Biochemist: The target is a type II toxin-antitoxin system RelE/ParE family toxin from Flavobacteriaceae.

Target sequence: MVKLQVVWSDNSLFQLKDSLEYLKEKSPKSAFKVKSALLKTAKDLSKNSETYAFDRFRKDNDGSFRSFEKYSFRVTYQIKDMQVLILRVRHTSREPLED

Starting antibody Fv, numbered sequentially along each chain: VH: EVQLLESGGGLVQPGGSLRLSCAASGFTFSDGYMMWVRQAPGKGLEWVSGISDDVDNPVYADSVKGRFTISRDNSKNTLYLQMNSLRAEDTAVYYCAYQRLSFSYPSGLDIWGQGTMVTVSS VL: DIQMTQSPSTLSASVGDRVTITCRASQSIENFLAWYQQKPGKAPKLLIYKASNLESGVPSRFSGSGSGTEFTLTISSLQPDDFATYYCQQGWALRTFGQGTKVEIK

Backbone model:
Amino acid sequence: MVKLQVVWSDNSLFQLKDSLEYLKEKSPKSAFKVKSALLKTAKDLSKNSETYAFDRFRKDNDGSFRSFEKYSFRVTYQIKDMQVLILRVRHTSREPLED
Amino acid sequence: EVQLLESGGGLVQPGGSLRLSCAASGFTFSDGYMMWVRQAPGKGLEWVSGISDDVDNPVYADSVKGRFTISRDNSKNTLYLQMNSLRAEDTAVYYCAYQRLSFSYPSGLDIWGQGTMVTVSS
Amino acid sequence: DIQMTQSPSTLSASVGDRVTITCRASQSIENFLAWYQQKPGKAPKLLIYKASNLESGVPSRFSGSGSGTEFTLTISSLQPDDFATYYCQQGWALRTFGQGTKVEIK
């Protein structure tokens, strides 16, 4: 089985940093724990990208858009062109309506 | 004051290896996106490889995947590119570049070195 | 890979001319596009990021527009310092540069 390259979009990198800086102000230890869990789960998508549920917040999802949740953060990604593209990182209390 | 300085280029035979280094001065790599971009003589820019400090996940262009390895050492403020199984088409000036990915979007900081020449020739 | 195609490849212009360079992506990249300027023997210099945002220290005669698959860099009144090669770069998935547009003095 060929491993897919996991690629973080610029948007997702900014959102990851923003989310963790917010948490770090409350608890540096929790921020580290959450970051480690998010990064490990994302890295594992190289081999198990179809494990997680369809992203219910995307109206025109053809099955390529999926998400996972860890510690009240949702990470949205797309499977395309032998890649896993990480698109968004948001705290679940801050999620928008479906687009 | 802010600089990136590449080193490690030179002449090498096909099939050989080189390790490029990129030392930062006047700033630190942390919280940024680091990349290698090459330019063959008389040709355009080609992105080679990148890595973000935040996620520590190297990515590569198809043309170098499996042969090149990007890495960083934040304690030395240095980015590396290990190049193996070199081919004539790898001949280029190799630039190191950094984009700060800060919470204050846009990041606004884009730093390039002056490049180091790699020549792959018999 | 996302392919980036620039047009034209070479452009001859006079000081004071309005110059327009276009860049097309093989798939939507939203607004994750940057424009770079490169002069002979020098490293590239960032002009525009996220399609339309002017980098600090770049003259206001430079502007960028577009989203999705079609993008434009405009120089409203060409100056002697602007004769250079211009590249677009996508940051949506990996990085890809266009082939470049050389702006030459007429």
């Amino acid at each position: 089985m060929v491993k897919l390259q996991v690629v973080w979009s610029d948007n997702s990198l900014f959102q990851l940093k923003d989310s963790l800086e917010y948490l770090k102000e409350k608890s540096p230890k929790s921020a580290f724990k959450v970051k480690s869990a998010l990064l490990k789960t994302a890295k594992d998508l190289s081999k198990n990208s179809e494990t997680y549920a369809f992203d219910r917040f995307r109206k025109d999802n053809d099955g390529s858009f999926r998400s996972f949740e860890k510690y009240s953060f949702r990470v949205t990604y797309q499977i395309k062109d032998m890649q896993v593209l990480i698109l968004r990182v948001r705290h679940t209390s801050r999620e928008p309506l479906e687009d | 004051e802010v600089q990136l300085l590449e080193s490690g280029g030179g002449l090498v035979q096909p099939g050989g290896s080189l390790r490029l280094s990129c030392a930062a001065s006047g700033f630190t790599f942390s919280d940024g996106y680091m990349m290698w971009v090459r330019q063959a003589p008389g040709k355009g820019l080609e992105w080679v490889s990148g890595i973000s400090d935040d996620v520590d996940n190297p990515v590569y262009a198809d043309s170098v995947k499996g042969r090149f390895t990007i890495s960083r050492d934040n304690s030395k403020n240095t980015l590396y590119l290990q190049m193996n199984s070199l081919r004539a088409e790898d001949t280029a000036v190799y630039y190191c570049a950094y984009q700060r990915l800060s919470f204050s979007y846009p990041s606004g900081l884009d730093i390039w070195g002056q490049g180091t020449m790699v020549t792959v020739s018999s | 890979d996302i392919q980036m195609t620039q047009s034209p490849s070479t452009l001859s212009a006079s000081v004071g001319d309005r110059v327009t360079i276009t860049c097309r992506a093989s798939q939507s990249i939203e607004n994750f596009l940057a424009w770079y300027q490169q002069k002979p023997g020098k490293a590239p210099k960032l002009l525009i990021y996220k399609a339309s945002n002017l980098e600090s220290g770049v003259p206001s005669r430079f502007s960028g527009s577009g989203s999705g698959t079609e993008f434009t860099l405009t120089i409203s009144s060409l100056q002697p310092d602007d004769f250079a090669t211009y590249y677009c770069q996508q940051g949506w998935a990996l990085r890809t540069f266009g082939q470049g547009t050389k702006v030459e003095i007429k």

Structural biologist: All structures and outcomes here come from computation, not experiment.

Biochemist: Is the variant with heavy D54I and Y105H predicted to bind more strongly than the starting design, or more weakly?

Structural biologist: More strongly, so it becomes the template. In CDR-H2, heavy D54 hydrogen-bonds through backbone to target K35, whereas isoleucine rests against target L16 and K17. In CDR-H3, histidine gives up the tyrosine's contact with target F14. The new nonpolar contact plausibly helps, though the substitutions' effects cannot be separated.

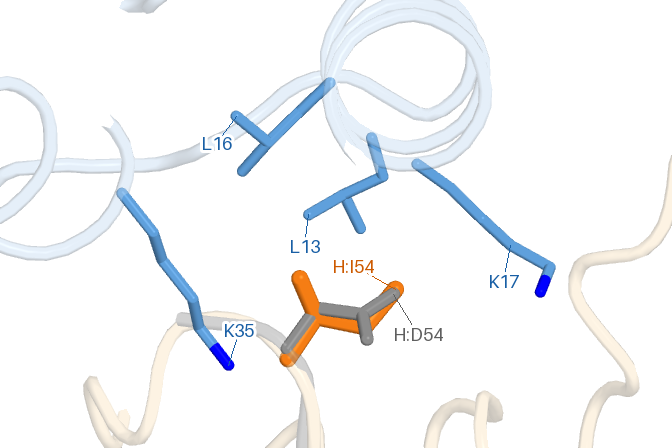
Heavy D54I near target L16, K17 and K35, with the old side chain gray, the new one orange and target residues blue. Throughout, dashed lines are the polar contacts of just the one model drawn; some don't hold up in repeat predictions, and the text doesn't count them.

Biochemist: How do heavy L101F and F103V change predicted affinity?

Structural biologist: They probably leave it unchanged, and the template stays. In CDR-H3, phenylalanine at heavy 101 meets target L13 just as leucine does. Valine at heavy 103 only grazes target F14, where the ring reaches both F14 and D18. Heavy D31 also loses its salt bridge to target K17, with little apparent net cost.

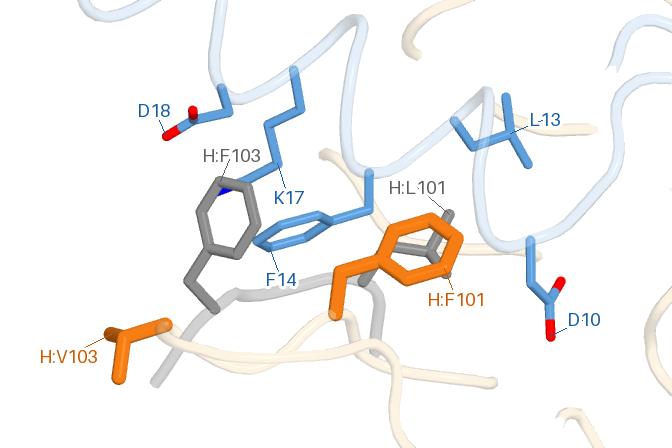
Heavy L101F and F103V near target L13, F14, K17 and D18.

Biochemist: Are heavy N57D and light W92F likely to strengthen binding?

Structural biologist: No, they are predicted to be neutral, and neither is kept. Heavy N57 hydrogen-bonds to the backbone of target V6; aspartate, lacking an amide donor, loses that bond and merely brushes target K43. In CDR-L3, phenylalanine covers target L85 and L87 as tryptophan does.

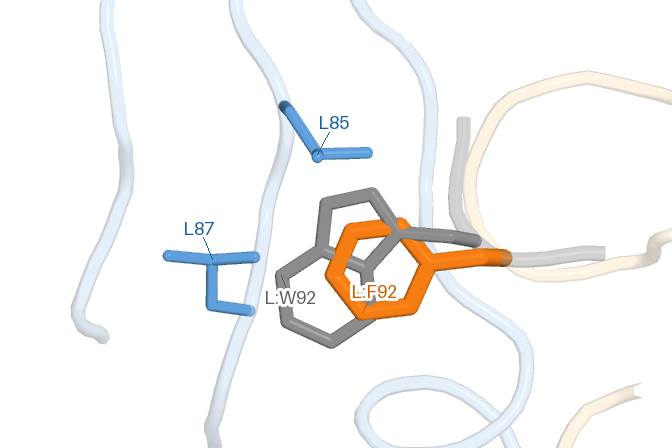
Light W92F beside target L85 and L87.

Biochemist: Up, down or flat: where does predicted binding go with heavy D53L and P106R?

Structural biologist: Up, and this becomes the template. Neither position, in CDR-H2 and CDR-H3 respectively, touches the target consistently before or after. Heavy S52 gains contact with target L13, while heavy F103 eases off target F14. The loops may settle differently, but the contacts don't explain the gain.

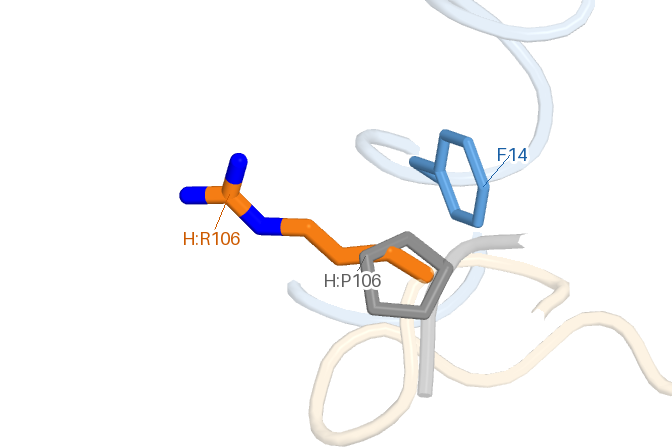
Heavy P106R with target F14.

Biochemist: What happens to binding if we go with heavy V55F and L101R?

Structural biologist: It is predicted to get much weaker, so both are dropped. Heavy V55 nestles among target W8, L13 and L39. Phenylalanine leaves W8 and reaches target L16 and K35, while heavy S52 and I54 lose contacts with target L13 and L16 respectively. Arginine at heavy 101 abandons target L13. Crowding, a charge beside a nonpolar patch, or both could be responsible.

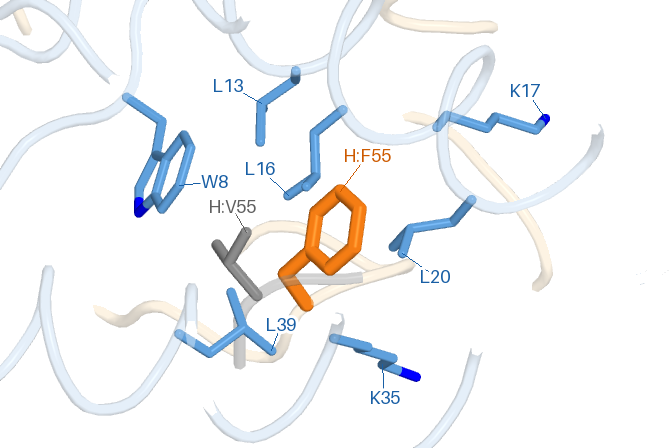
Heavy V55F among target W8, L13, L16, K35 and L39.

Biochemist: Should heavy F103L with light W92L make a stronger binder or a weaker one?

Structural biologist: Neither; predicted binding is equivalent, and the template stands. Heavy 103 is marginal with either residue. Leucine at light 92 loses the ring's contact with target L87 and only skims S9, D10 and L85. Heavy L101 shifts from target L13 to K17, and heavy H105 gains a hydrogen bond to target D18, perhaps compensating.

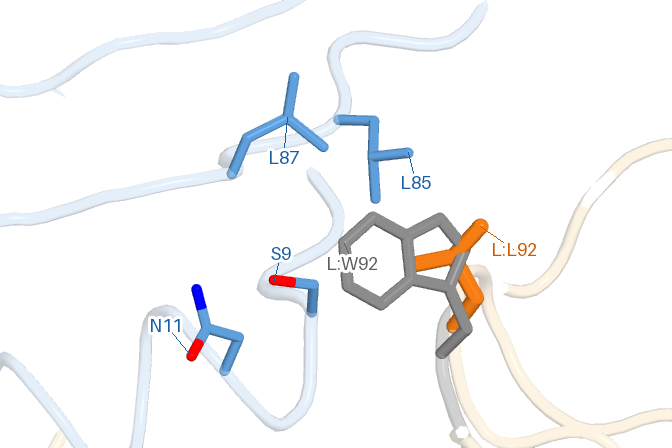
Light W92L near target S9, L85 and L87.

Biochemist: How do heavy V59Y and L101I affect modelled affinity?

Structural biologist: Probably very little, so neither carries forward. Heavy V59 lies against target Q5 and V7. Tyrosine keeps V7 and hydrogen-bonds to the target V6 backbone, but heavy N57 loses its own bond there, and heavy Y60 loses its backbone bond to target Q5. Isoleucine at heavy 101 holds target L13 and adds F14. Gains and losses seem to cancel.

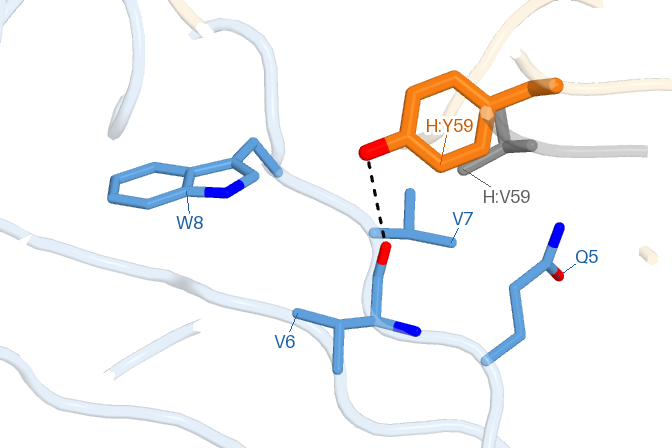
Heavy V59Y alongside target Q5, V6 and V7.

Biochemist: Are heavy V55I and light R95V likely to tighten binding?

Structural biologist: No, they are predicted to weaken it sharply, and both are discarded. Isoleucine retains valine's contacts with target W8, L13 and L39. In CDR-L3, light R95 forms a salt bridge with target D10, which valine cannot replace. Leaving that acid without its partner is the visible suspect, although the isoleucine may contribute.

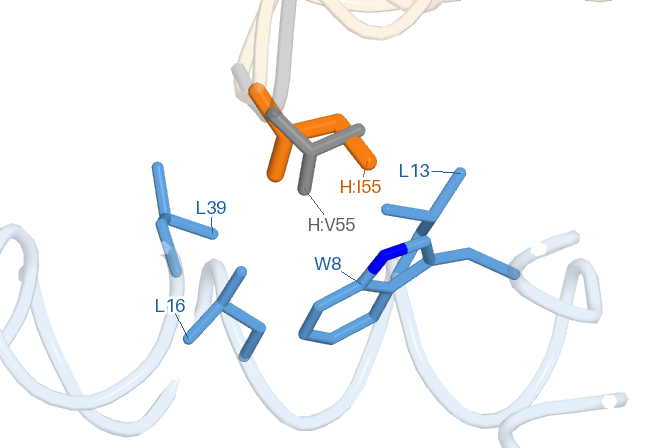
Heavy V55I among target W8, L13 and L39.

Biochemist: Up, down or flat for heavy S52W with V55I?

Structural biologist: Down, by prediction, so the template is unchanged. Both positions keep their target partners, including L13, but heavy I54 loses target L16 and heavy V59 loses target V7. Added bulk may displace CDR-H2. Because this variant also contains V55I, I can't blame the tryptophan alone.

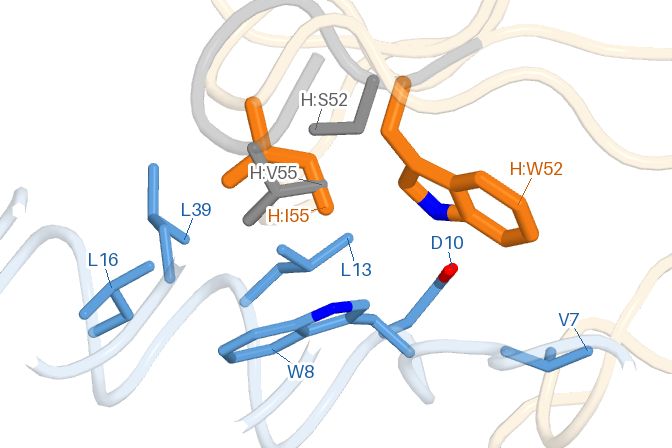
Heavy V55I and S52W near target V7, W8, L13, L16 and L39.

Biochemist: What happens with heavy V59I and light L94Q?

Structural biologist: Nothing really; computed binding is roughly unchanged, and we keep the template. Isoleucine preserves the contacts with target Q5 and V7. In CDR-L3, glutamine touches target V7 as leucine does and adds a hydrogen bond to target Q83. That bond may only repay the cost of shedding water.

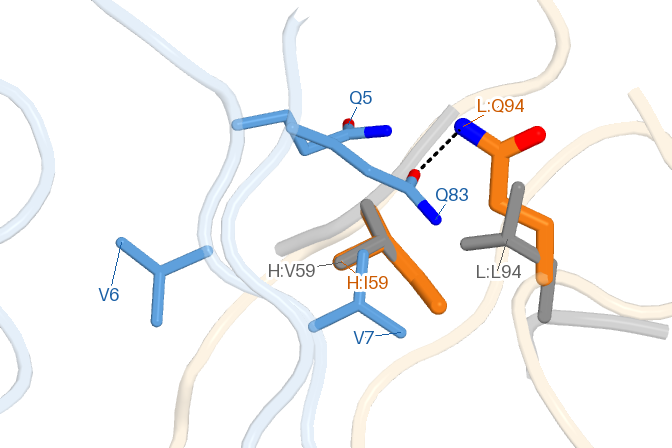
Heavy V59I and light L94Q beside target Q5, V7 and Q83.

Biochemist: Which better describes the heavy F103G variant, a stronger binder or a weaker one?

Structural biologist: A stronger one in the prediction, and it becomes the template. The phenylalanine only grazes target F14, and glycine makes no lasting contact. Yet hydrogen bonds appear from heavy H105 to target D18, from heavy S107 to target D10, and between the backbones of light G91 and target D10. This lone substitution earns the credit, presumably by letting CDR-H3 settle in a way that valine and leucine do not fully allow.

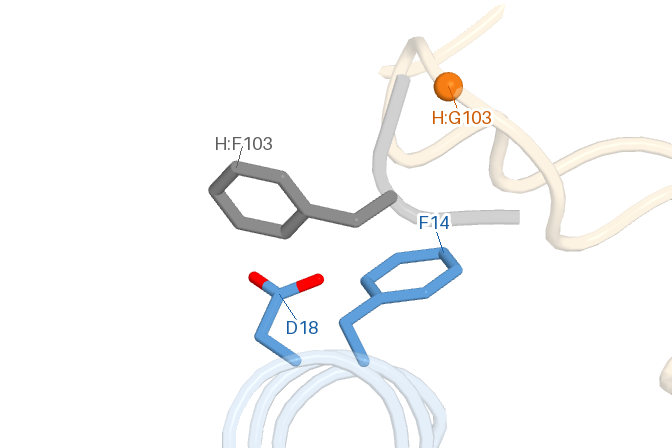
Heavy F103G near target F14 and D18.

Biochemist: How does light W92Y change affinity?

Structural biologist: It is predicted to leave it about the same, so tryptophan stays. Both rings lie against target L85 and L87, suggesting that this nonpolar strand surface doesn't specifically need tryptophan.

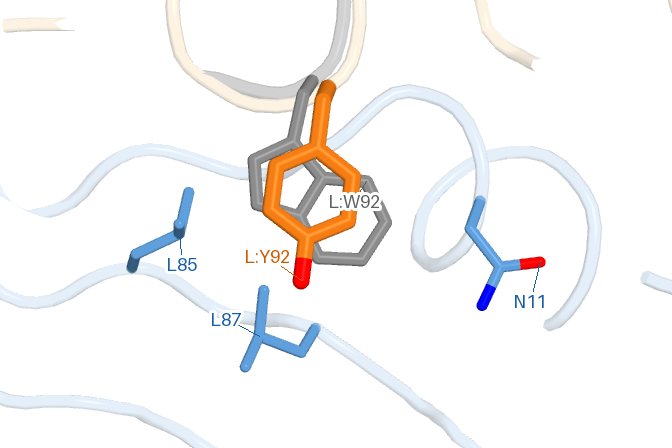
Light W92Y against target L85 and L87.

Biochemist: Are heavy V55T and light R95K likely to strengthen binding?

Structural biologist: Yes, the prediction says so, and both enter the template. Threonine, shaped like valine but more polar, keeps target W8 and L39 while releasing L13. Lysine preserves the salt bridge to target D10. Heavy N57 gains contact with target W8, and light L94 with target Q83. The fit may be closer, but neither substitution can claim the credit alone.

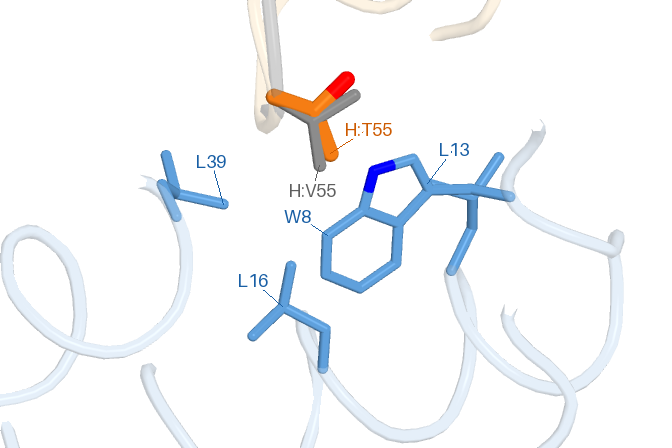
Heavy V55T among target W8, L13 and L39.

Biochemist: Up, down or flat with heavy V59Y and H105L?

Structural biologist: Predicted binding goes down, and neither is adopted. Tyrosine again takes over the bond to the target V6 backbone, while heavy N57 loses target V6 and W8 and heavy Y60 loses target Q5. Leucine touches target F14 but cannot make histidine's hydrogen bond to target D18. Since the earlier V59Y pairing comes out level, that missing bond may matter, though the templates differ.

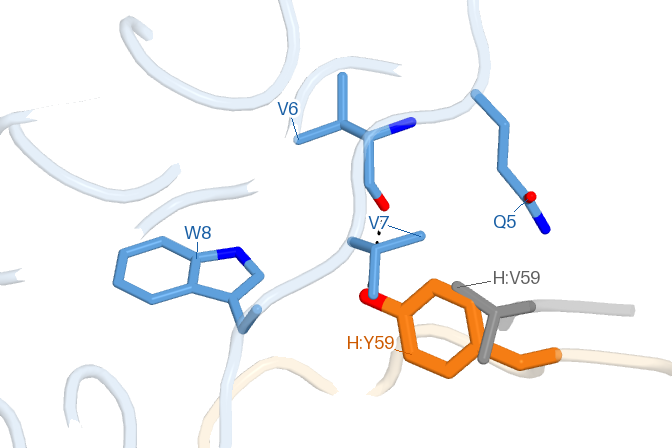
Heavy V59Y alongside target Q5, V6, V7 and W8.

Biochemist: What happens if we go with heavy S107H and light A93D?

Structural biologist: Modelled binding gets weaker, so the template holds. In CDR-H3, serine hydrogen-bonds to target D10 and rests on F14; histidine loses the bond and scarcely reaches F14. In CDR-L3, aspartate touches target L85 as alanine does, but sets a charge against a hydrocarbon side chain. Either could hurt.

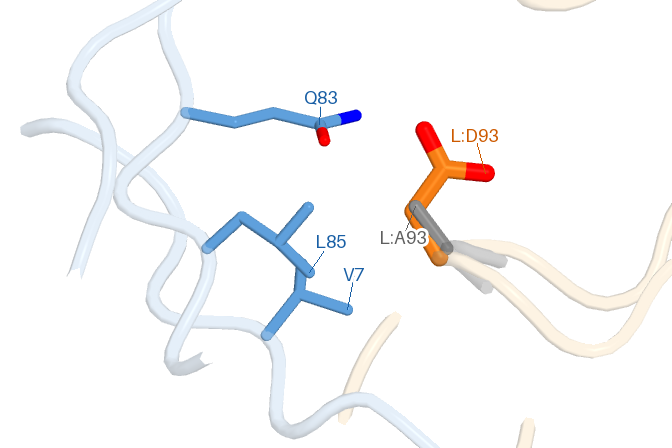
Light A93D near target V7, Q83 and L85.

Biochemist: Which design comes out best overall?

Structural biologist: The one with heavy D53L, D54I, V55T, F103G, Y105H and P106R plus light R95K, which is predicted to bind far better than the start.

Its sequence is: VH: EVQLLESGGGLVQPGGSLRLSCAASGFTFSDGYMMWVRQAPGKGLEWVSGISLITDNPVYADSVKGRFTISRDNSKNTLYLQMNSLRAEDTAVYYCAYQRLSGSHRSGLDIWGQGTMVTVSS VL: DIQMTQSPSTLSASVGDRVTITCRASQSIENFLAWYQQKPGKAPKLLIYKASNLESGVPSRFSGSGSGTEFTLTISSLQPDDFATYYCQQGWALKTFGQGTKVEIK

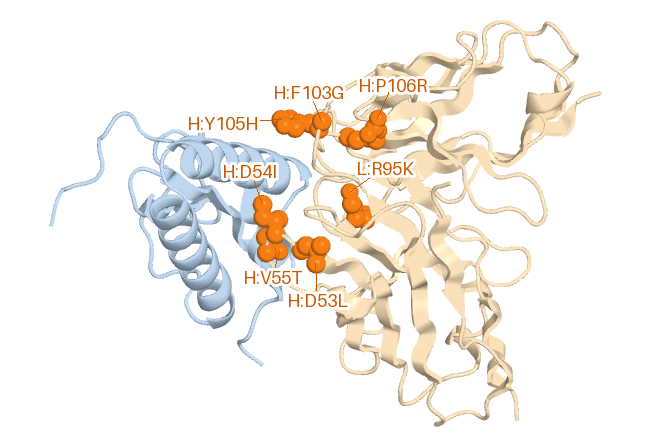
The final complex, with the target pale blue, the binder pale orange and side chains that differ from the start as orange spheres.

Biochemist: So what does this target want from a binder?

Structural biologist: The predictions favor nonpolar cover for its helical face: isoleucine at heavy 54 against target L16, K17 and L20, a compact residue such as threonine at heavy 55 against target W8 and L39, and a hydrophobic residue at heavy 101 against target L13 and F14. Along the target's strands, heavy N57, V59 and Y60 engage Q5 through W8, while light 92 accepts several aromatics over target L85 and L87.

They also favor polar partners for the target's acids: a positive charge at light 95 and serine at heavy 107 for D10, and histidine at heavy 105 for D18, with glycine at heavy 103 apparently helping the loop settle. They argue against extra bulk at heavy 52 or 55, charges at heavy 101 or light 93, and removing partners of target D10 or D18, though each of these cautions rests on paired substitutions.